Target, a bacterial mRNA interferase: MSIDPKRGEIWRIDLEPARGAEMKKTRPAVVISRDSIRHLPLRLVVPLTEMQPHFTAQSWKVLITPDANNGLTKLSAADASQVRGVDLSRFTSRIGKLPPATLDDIAAAIALIVDYKPNSILPSAQAR

Starting nanobody (VHH), numbered sequentially along the chain: EVQLVESGGGLVQAGGSLRLSCVASGITIKNDIMAWYRQPPGNERDWVATIYGDKAAYADSVKGRFTVSRDNAKNTLYLQMNSLEPEDTATYYCWDYTRKIWGQGTLVTVSS

Predicted complex (target, then binder):
């Protein structure tokens, strides 16, 4: 059976084995990698965890509210600090999909956590 | 119009107490993740406390001294600040994390 996870989809992903502070268990995760790399047996994913009050202090955590499209059952946070490459064999089932605005928020959280500093000097006026 | 309006700030002596209020209008905050932040003079805005349902979390620097609460009937978020120290001097902001709405802030000055 061929699995082809696409950017923006939420899948249950088996994260075991894991060590230390690495996120564990089989849990929902968002595919954040570009679809242009889908020929590889690899995806970049951001695992989800149940929302906790102290996460509001953590700019690398992105709130995801359950809805019919995303298939989540509890208020969740995408934890950009746990972004990782995973093999297709770790994917178990597709749960749903996130809208582009939420994917942009997660990508910005990843950029923050990896300390991305673009050489562009000024924000574009067309960003309006 | 949607607004969060803080009040209760002022000048207080070290060791004193203040209670801040944040009244919401145009929205109902009952089911929202609500937070307090503070911005000390010349510094970045720092997280203070968050409340969601019956759960709360606090920055280490305020644990045991500050209590976040809310009154859903009054659509109001509170911050009870006890045992105030000069380093608590800041503008305190109410933040609706769920809706991404900031209040205007209320100044707290703690003198030694």

All structures and changes in binding described here were computed, and none was measured.

The first design introduced Thr50Trp into CDR2 of the binder, where the threonine had rested against target Pro53 and Thr56 and formed a hydrogen bond to the latter. Computed binding went down sharply, and the starting sequence remained the parent. The complex could not be modelled with confidence. An indole probably needed far more room than this site offered, and it also removed the hydrogen-bonding hydroxyl.

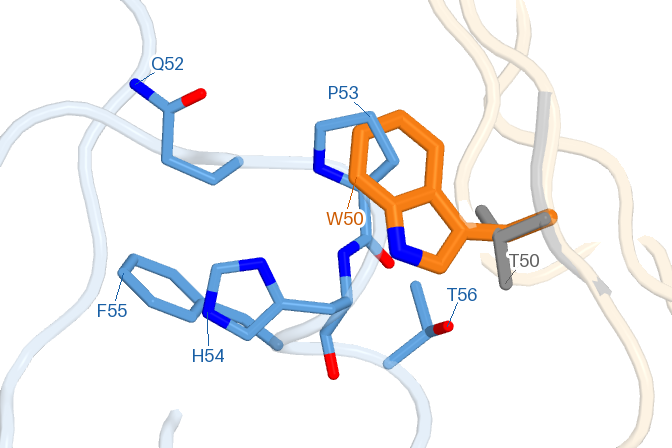
Thr50Trp overlaid on the parent pose, with the old side chain in gray, the new one in orange and target residues Gln52 to Thr56 in blue. Only one of the repeated predictions is pictured each time, with dashes for its possible hydrogen bonds; some don't hold up in repeat predictions, and the text doesn't count them.

In CDR3, Thr98Ile replaced a threonine that only grazed target Leu63. Predicted binding was essentially unchanged, and the mutation was not kept. Ile98 packed against target Leu63 and Leu75, and binder Tyr52 gained a contact with target Met51. These added nonpolar contacts brought no evident benefit.

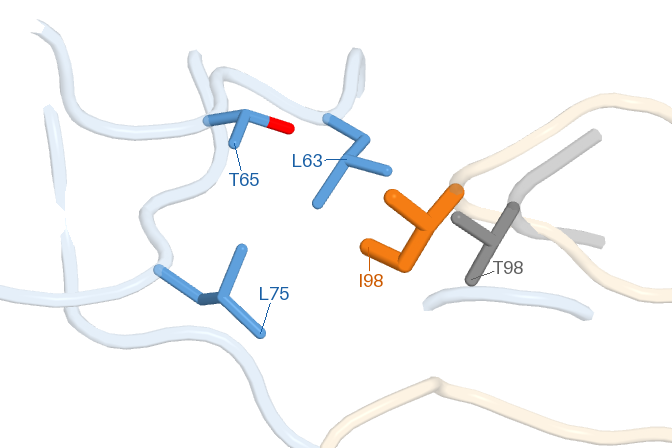
Thr98Ile beside target Leu63, Thr65 and Leu75.

Ile33Trp altered a CDR1 residue that lay on a hydrophobic patch formed by target Met51, Leu63 and Leu75. This design was predicted to bind much more weakly than the parent sequence and was discarded. No reliable binding mode emerged. Although tryptophan is hydrophobic, its rigid rings were probably too large for the space between the loop and the patch.

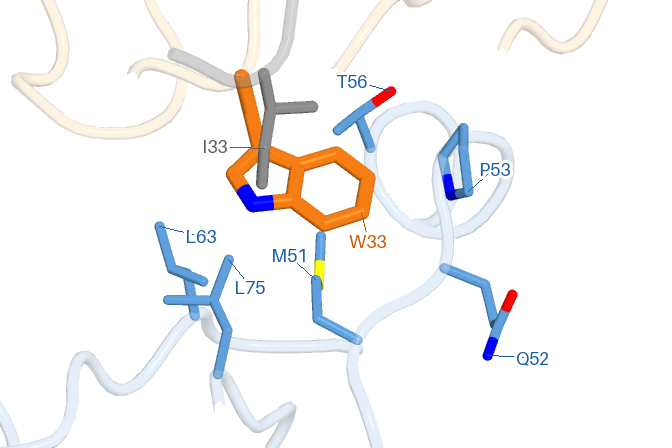
Ile33Trp among target residues including Met51, Leu63 and Leu75.

Thr50Met and Ala57Tyr were made together in CDR2. Binder Thr50 had contacted target Pro53 and Thr56, and binder Ala57 had sat against target Pro53 and His54. Computed binding fell steeply, so neither mutation was retained. The model gave no dependable placement of the nanobody. Crowding around target Pro53 was a plausible cause, although the effects of the two larger side chains could not be separated.

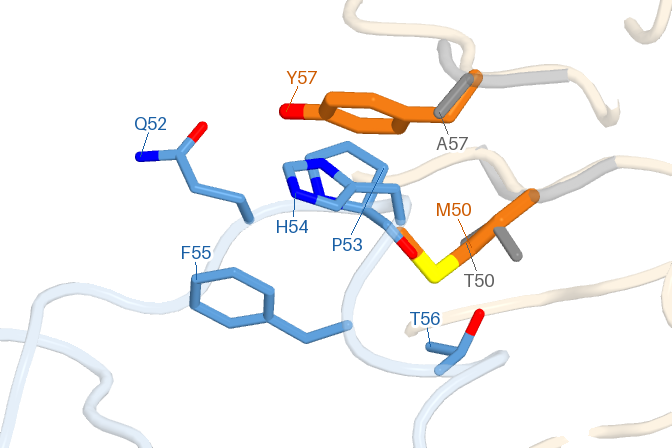
Thr50Met and Ala57Tyr superimposed on the parent pose, with target Gln52 to Thr56.

Ala57Val changed only the binder alanine facing target Pro53 and His54. Much weaker binding was predicted, and alanine was kept. The new contacts could not be assigned with confidence. Valine adds just two methyl groups, so the size of the loss suggested a very close fit at this position.

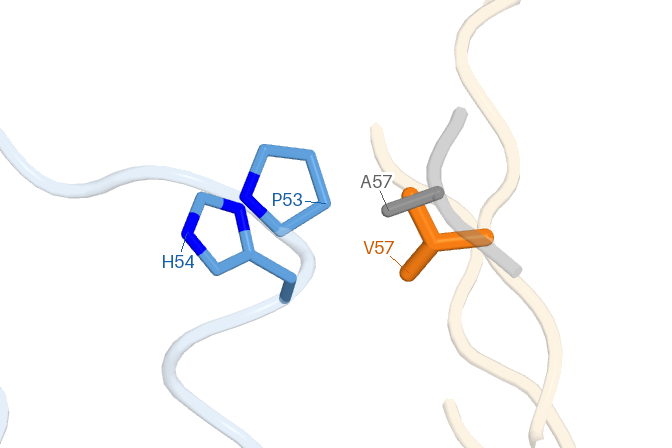
Ala57Val next to target Pro53 and His54.

Ala57Leu exchanged the same alanine, against target Pro53 and His54, for a side chain that branches farther from the backbone. Computed binding again dropped far below that of the parent sequence, which was retained. No trustworthy complex was obtained. Together with the valine result, this pointed to added volume, wherever the branch lay, as the likely problem.

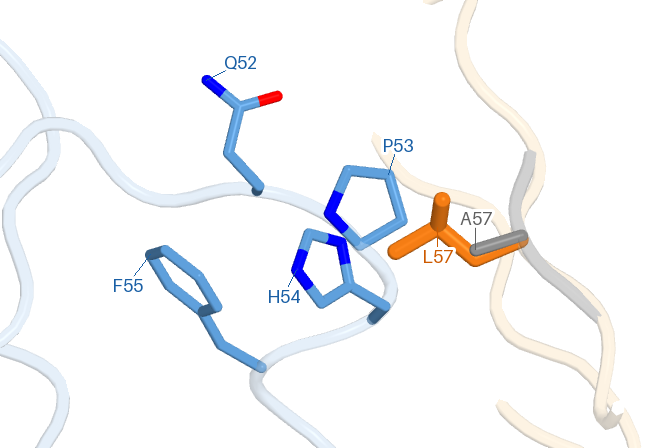
Ala57Leu placed on the parent pose, with target Gln52, Pro53, His54 and Phe55.

Tyr52Gly removed the CDR2 side chain that had leaned on target Leu75. The design was predicted to bind far more weakly and was set aside. Its orientation on the target was uncertain. Glycine probably left the hydrophobic surface uncovered and may also have made the loop more flexible.

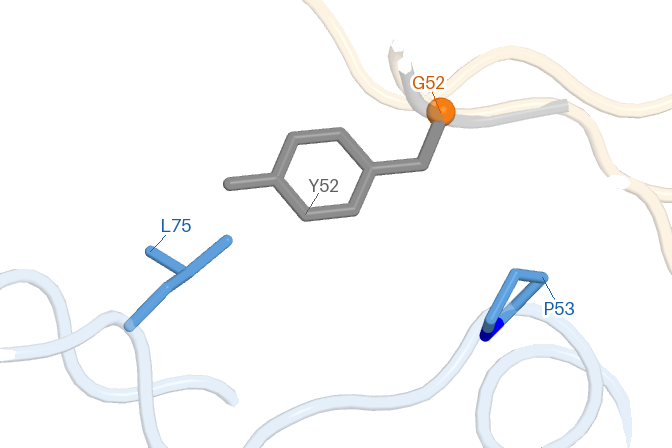
Tyr52Gly overlaid on the parent pose, with target Pro53 and Leu75.

Tyr97His changed a CDR3 residue that had touched target Met51, Thr56 and Leu63. Computed binding went up, and this design became the parent sequence. In its model, His97 kept only the contact with target Thr56, so the contacts did not explain the gain. A smaller, polar ring may have been easier to accommodate beside that threonine.

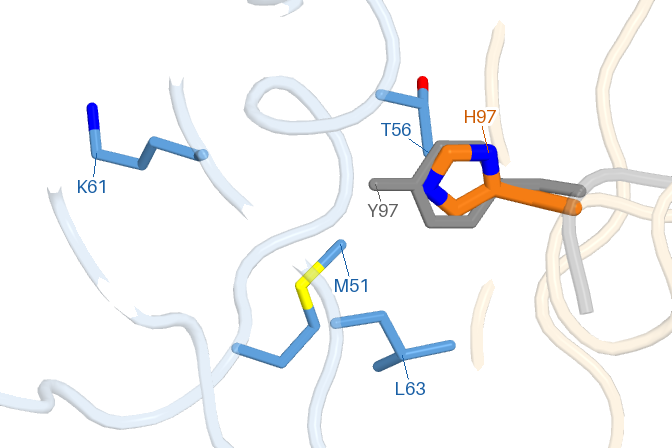
Tyr97His with target Met51, Thr56, Lys61 and Leu63.

On the His97 background, Tyr52Arg was combined with Lys55Arg. These CDR2 positions had contacted target Leu75 and Pro53, respectively. The pair sent computed binding sharply down and was not carried forward. No well-defined complex was predicted. A charged guanidinium group would be a poor partner for target Leu75, but neither mutation was tested alone.

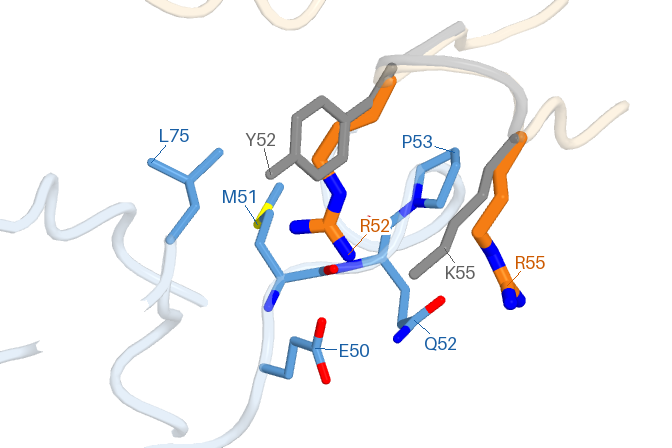
Tyr52Arg and Lys55Arg superimposed on the parent pose, with target Glu50 to Pro53 and Leu75.

Ala57Ser added a hydroxyl to the binder methyl group that met target Pro53 and His54. The design was predicted to bind more weakly, leaving the parent sequence in place. Ser57 still touched both target residues. Serine was apparently small enough to preserve the arrangement, but partly burying its hydroxyl without a new hydrogen bond may have carried a cost.

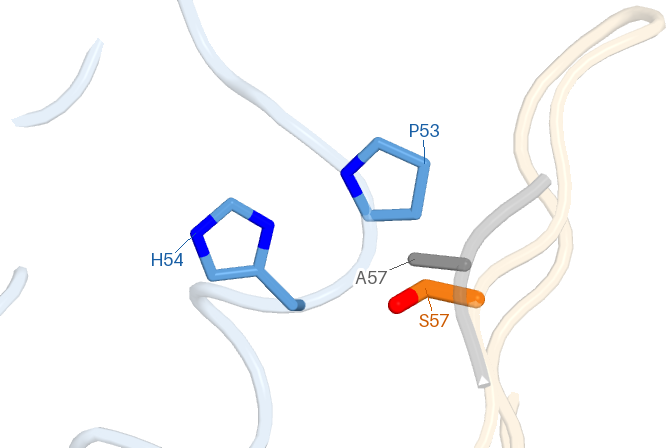
Ala57Ser facing target Pro53 and His54.

Thr98Ala shortened the CDR3 residue in marginal contact with target Leu63. Computed binding went down, and threonine was retained. Ala98 made similarly little contact, while binder Lys100 gained a salt bridge to target Asp105, so the contacts did not account for the loss. Because isoleucine had been tolerated, a β-branched side chain here may have helped to shape the loop.

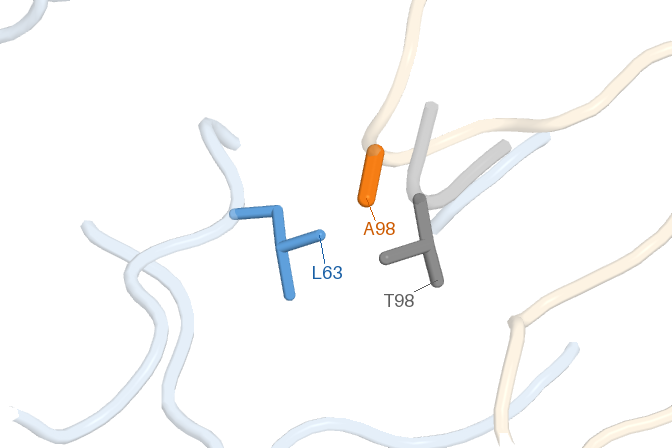
Thr98Ala near target Leu63.

The next design paired Lys55Arg with Ala57Asp. Both original binder residues had touched target Pro53, and the alanine had also met target His54. Far weaker binding was predicted, and both mutations were dropped. The nanobody could not be positioned reliably. A carboxylate in the snug site of the alanine was the likelier cause, given the single mutations there, although a contribution from Arg55 could not be excluded.

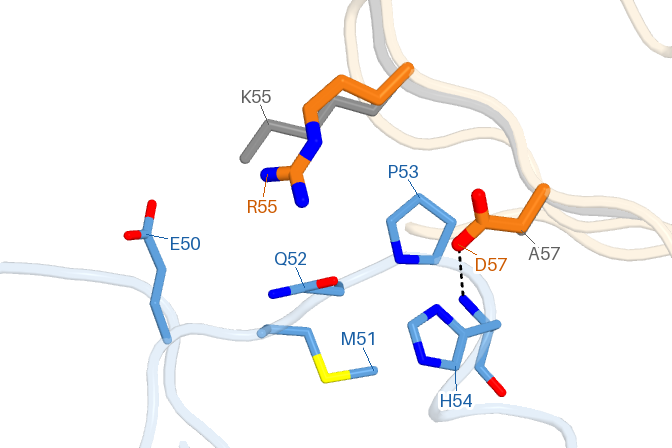
Lys55Arg and Ala57Asp alongside target Glu50 to His54.

Thr50Phe replaced a binder threonine that, in the current parent sequence, packed against target Pro53 and Thr56 and hydrogen-bonded to both Thr56 and the Pro53 backbone. Computed binding fell by a wide margin, so Thr50 stayed. The model did not settle on a credible interface. Like tryptophan, phenylalanine probably overfilled the site, and it could supply neither hydrogen bond.

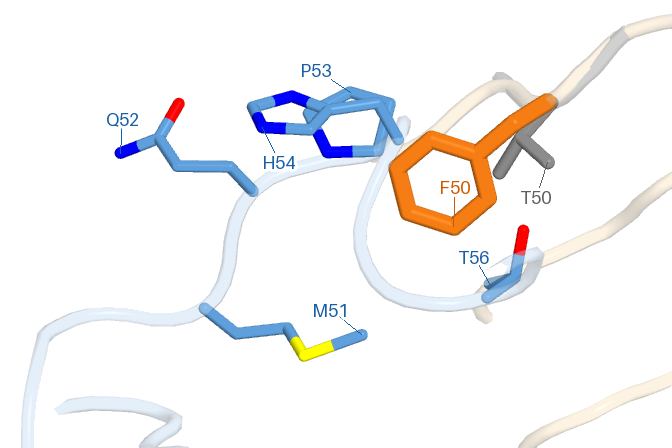
Thr50Phe placed on the parent pose, with target Met51 to His54 and Thr56.

Ile33Val in CDR1 was introduced together with Ala56Thr in CDR2. Binder Ile33 had covered target Met51, Leu63 and Leu75, whereas binder Ala56 had scarcely reached target Pro53. This design was predicted to bind more tightly, and both mutations entered the parent sequence. Val33 retained only the Leu63 contact, and the new binder Thr56 remained peripheral. Binder Tyr52, however, gained packing against target Met51 and Pro53 and a hydrogen bond to the Met51 backbone. The shorter valine may have let CDR2 settle closer, or the threonine may have adjusted that loop, but neither effect was isolated.

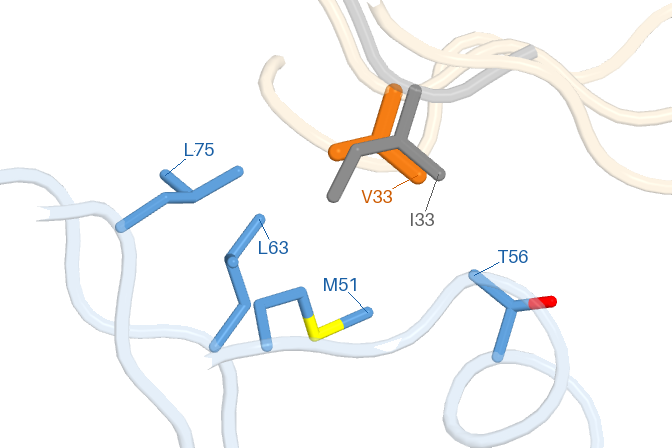
Ile33Val with target Met51, Thr56, Leu63 and Leu75.

Tyr52Phe and Ala57Met were then combined. Besides its hydrogen bond, binder Tyr52 had contacted target Met51, Gln52, Pro53 and Leu75, while binder Ala57 still faced target Pro53 and His54. Computed binding went down greatly, and the design was rejected. Both new side chains kept their predecessors' packing partners, but the hydrogen bond to the target Met51 backbone disappeared. Its loss might have mattered, although the earlier mutations at binder position 57 made the bulk of methionine the stronger suspect.

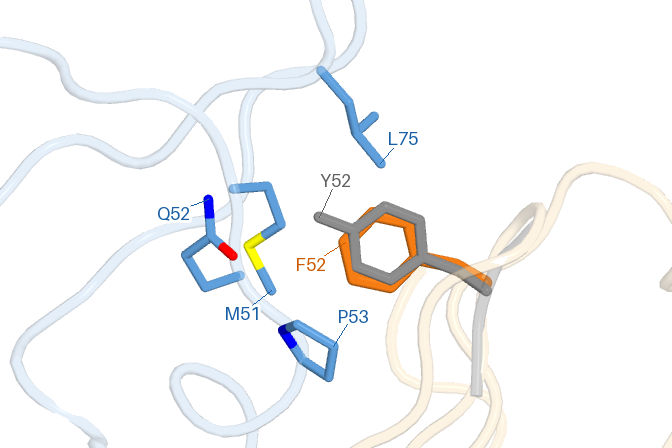
Tyr52Phe against target Met51, Gln52, Pro53 and Leu75.

Tyr52Met, made alone, replaced the same tyrosine, with its hydrogen bond to target Met51 and its packing on Met51, Gln52, Pro53 and Leu75. Computed binding rose, and the mutation was kept. Met52 preserved all of these packing partners without the hydrogen bond, and a salt bridge between binder Lys55 and target Glu50 was also lost. Neither polar interaction therefore appeared essential. A flexible, nonpolar side chain may have followed this surface better than a flat ring while providing the coverage that glycine lacked. The result also supported Ala57Met as the main liability in the preceding design.

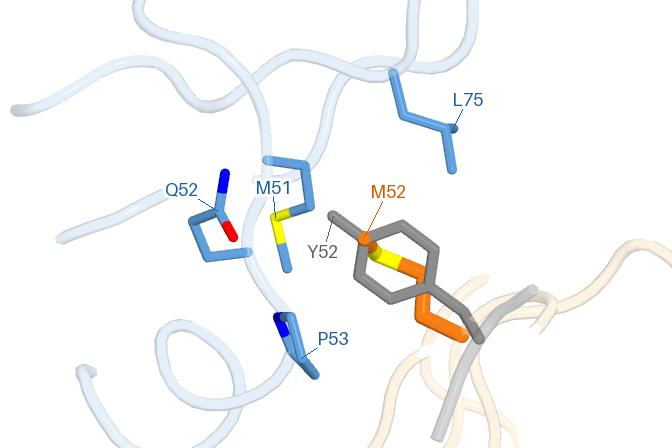
Tyr52Met against target Met51, Gln52, Pro53 and Leu75.

The best design overall carried Ile33Val, Tyr52Met, Ala56Thr and Tyr97His. It was predicted to bind far more tightly than the starting nanobody, and its interface was modelled with confidence.

Final sequence: EVQLVESGGGLVQAGGSLRLSCVASGITIKNDVMAWYRQPPGNERDWVATIMGDKTAYADSVKGRFTVSRDNAKNTLYLQMNSLEPEDTATYYCWDHTRKIWGQGTLVTVSS

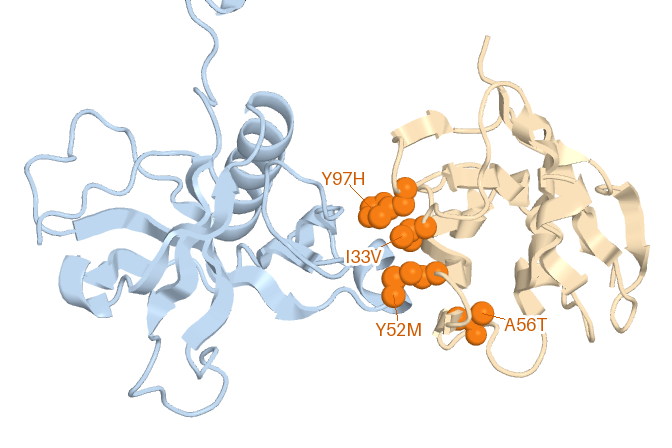
The final complex, with the target in pale blue, the binder in pale orange and the mutated side chains as orange spheres.

Taken together, the predictions favored a binder that fitted closely around the target's short helix at Pro53 to Ala57 and covered the adjoining hydrophobic patch of Met51, Leu63 and Leu75. Against the helix, they favored small binder residues: threonine at position 50, hydrogen-bonded to target Thr56, and alanine at position 57, against target Pro53 and His54. Two binder framework residues, never mutated, completed this contact, with Tyr37 hydrogen-bonding to the target Thr56 backbone and Trp47 lying on target His54, Thr56 and Ala57. Binder Lys55 also touched target Pro53, and binder Lys100 paired with target Asp105, although neither contribution was tested separately.

Over the patch, the preferred binder residues were a flexible, hydrophobic methionine at position 52, a compact histidine at 97, which touched target Thr56 and Leu63 in the final model, and a modest aliphatic residue at 33, where valine was favored in combination with binder Thr56. The predictions argued against large side chains at binder positions 33 and 50, every tested replacement of Ala57, and cutting position 52 back to glycine or 98 to alanine. On this surface, computed binding appeared to depend more on side chains of suitable size than on additional contacts.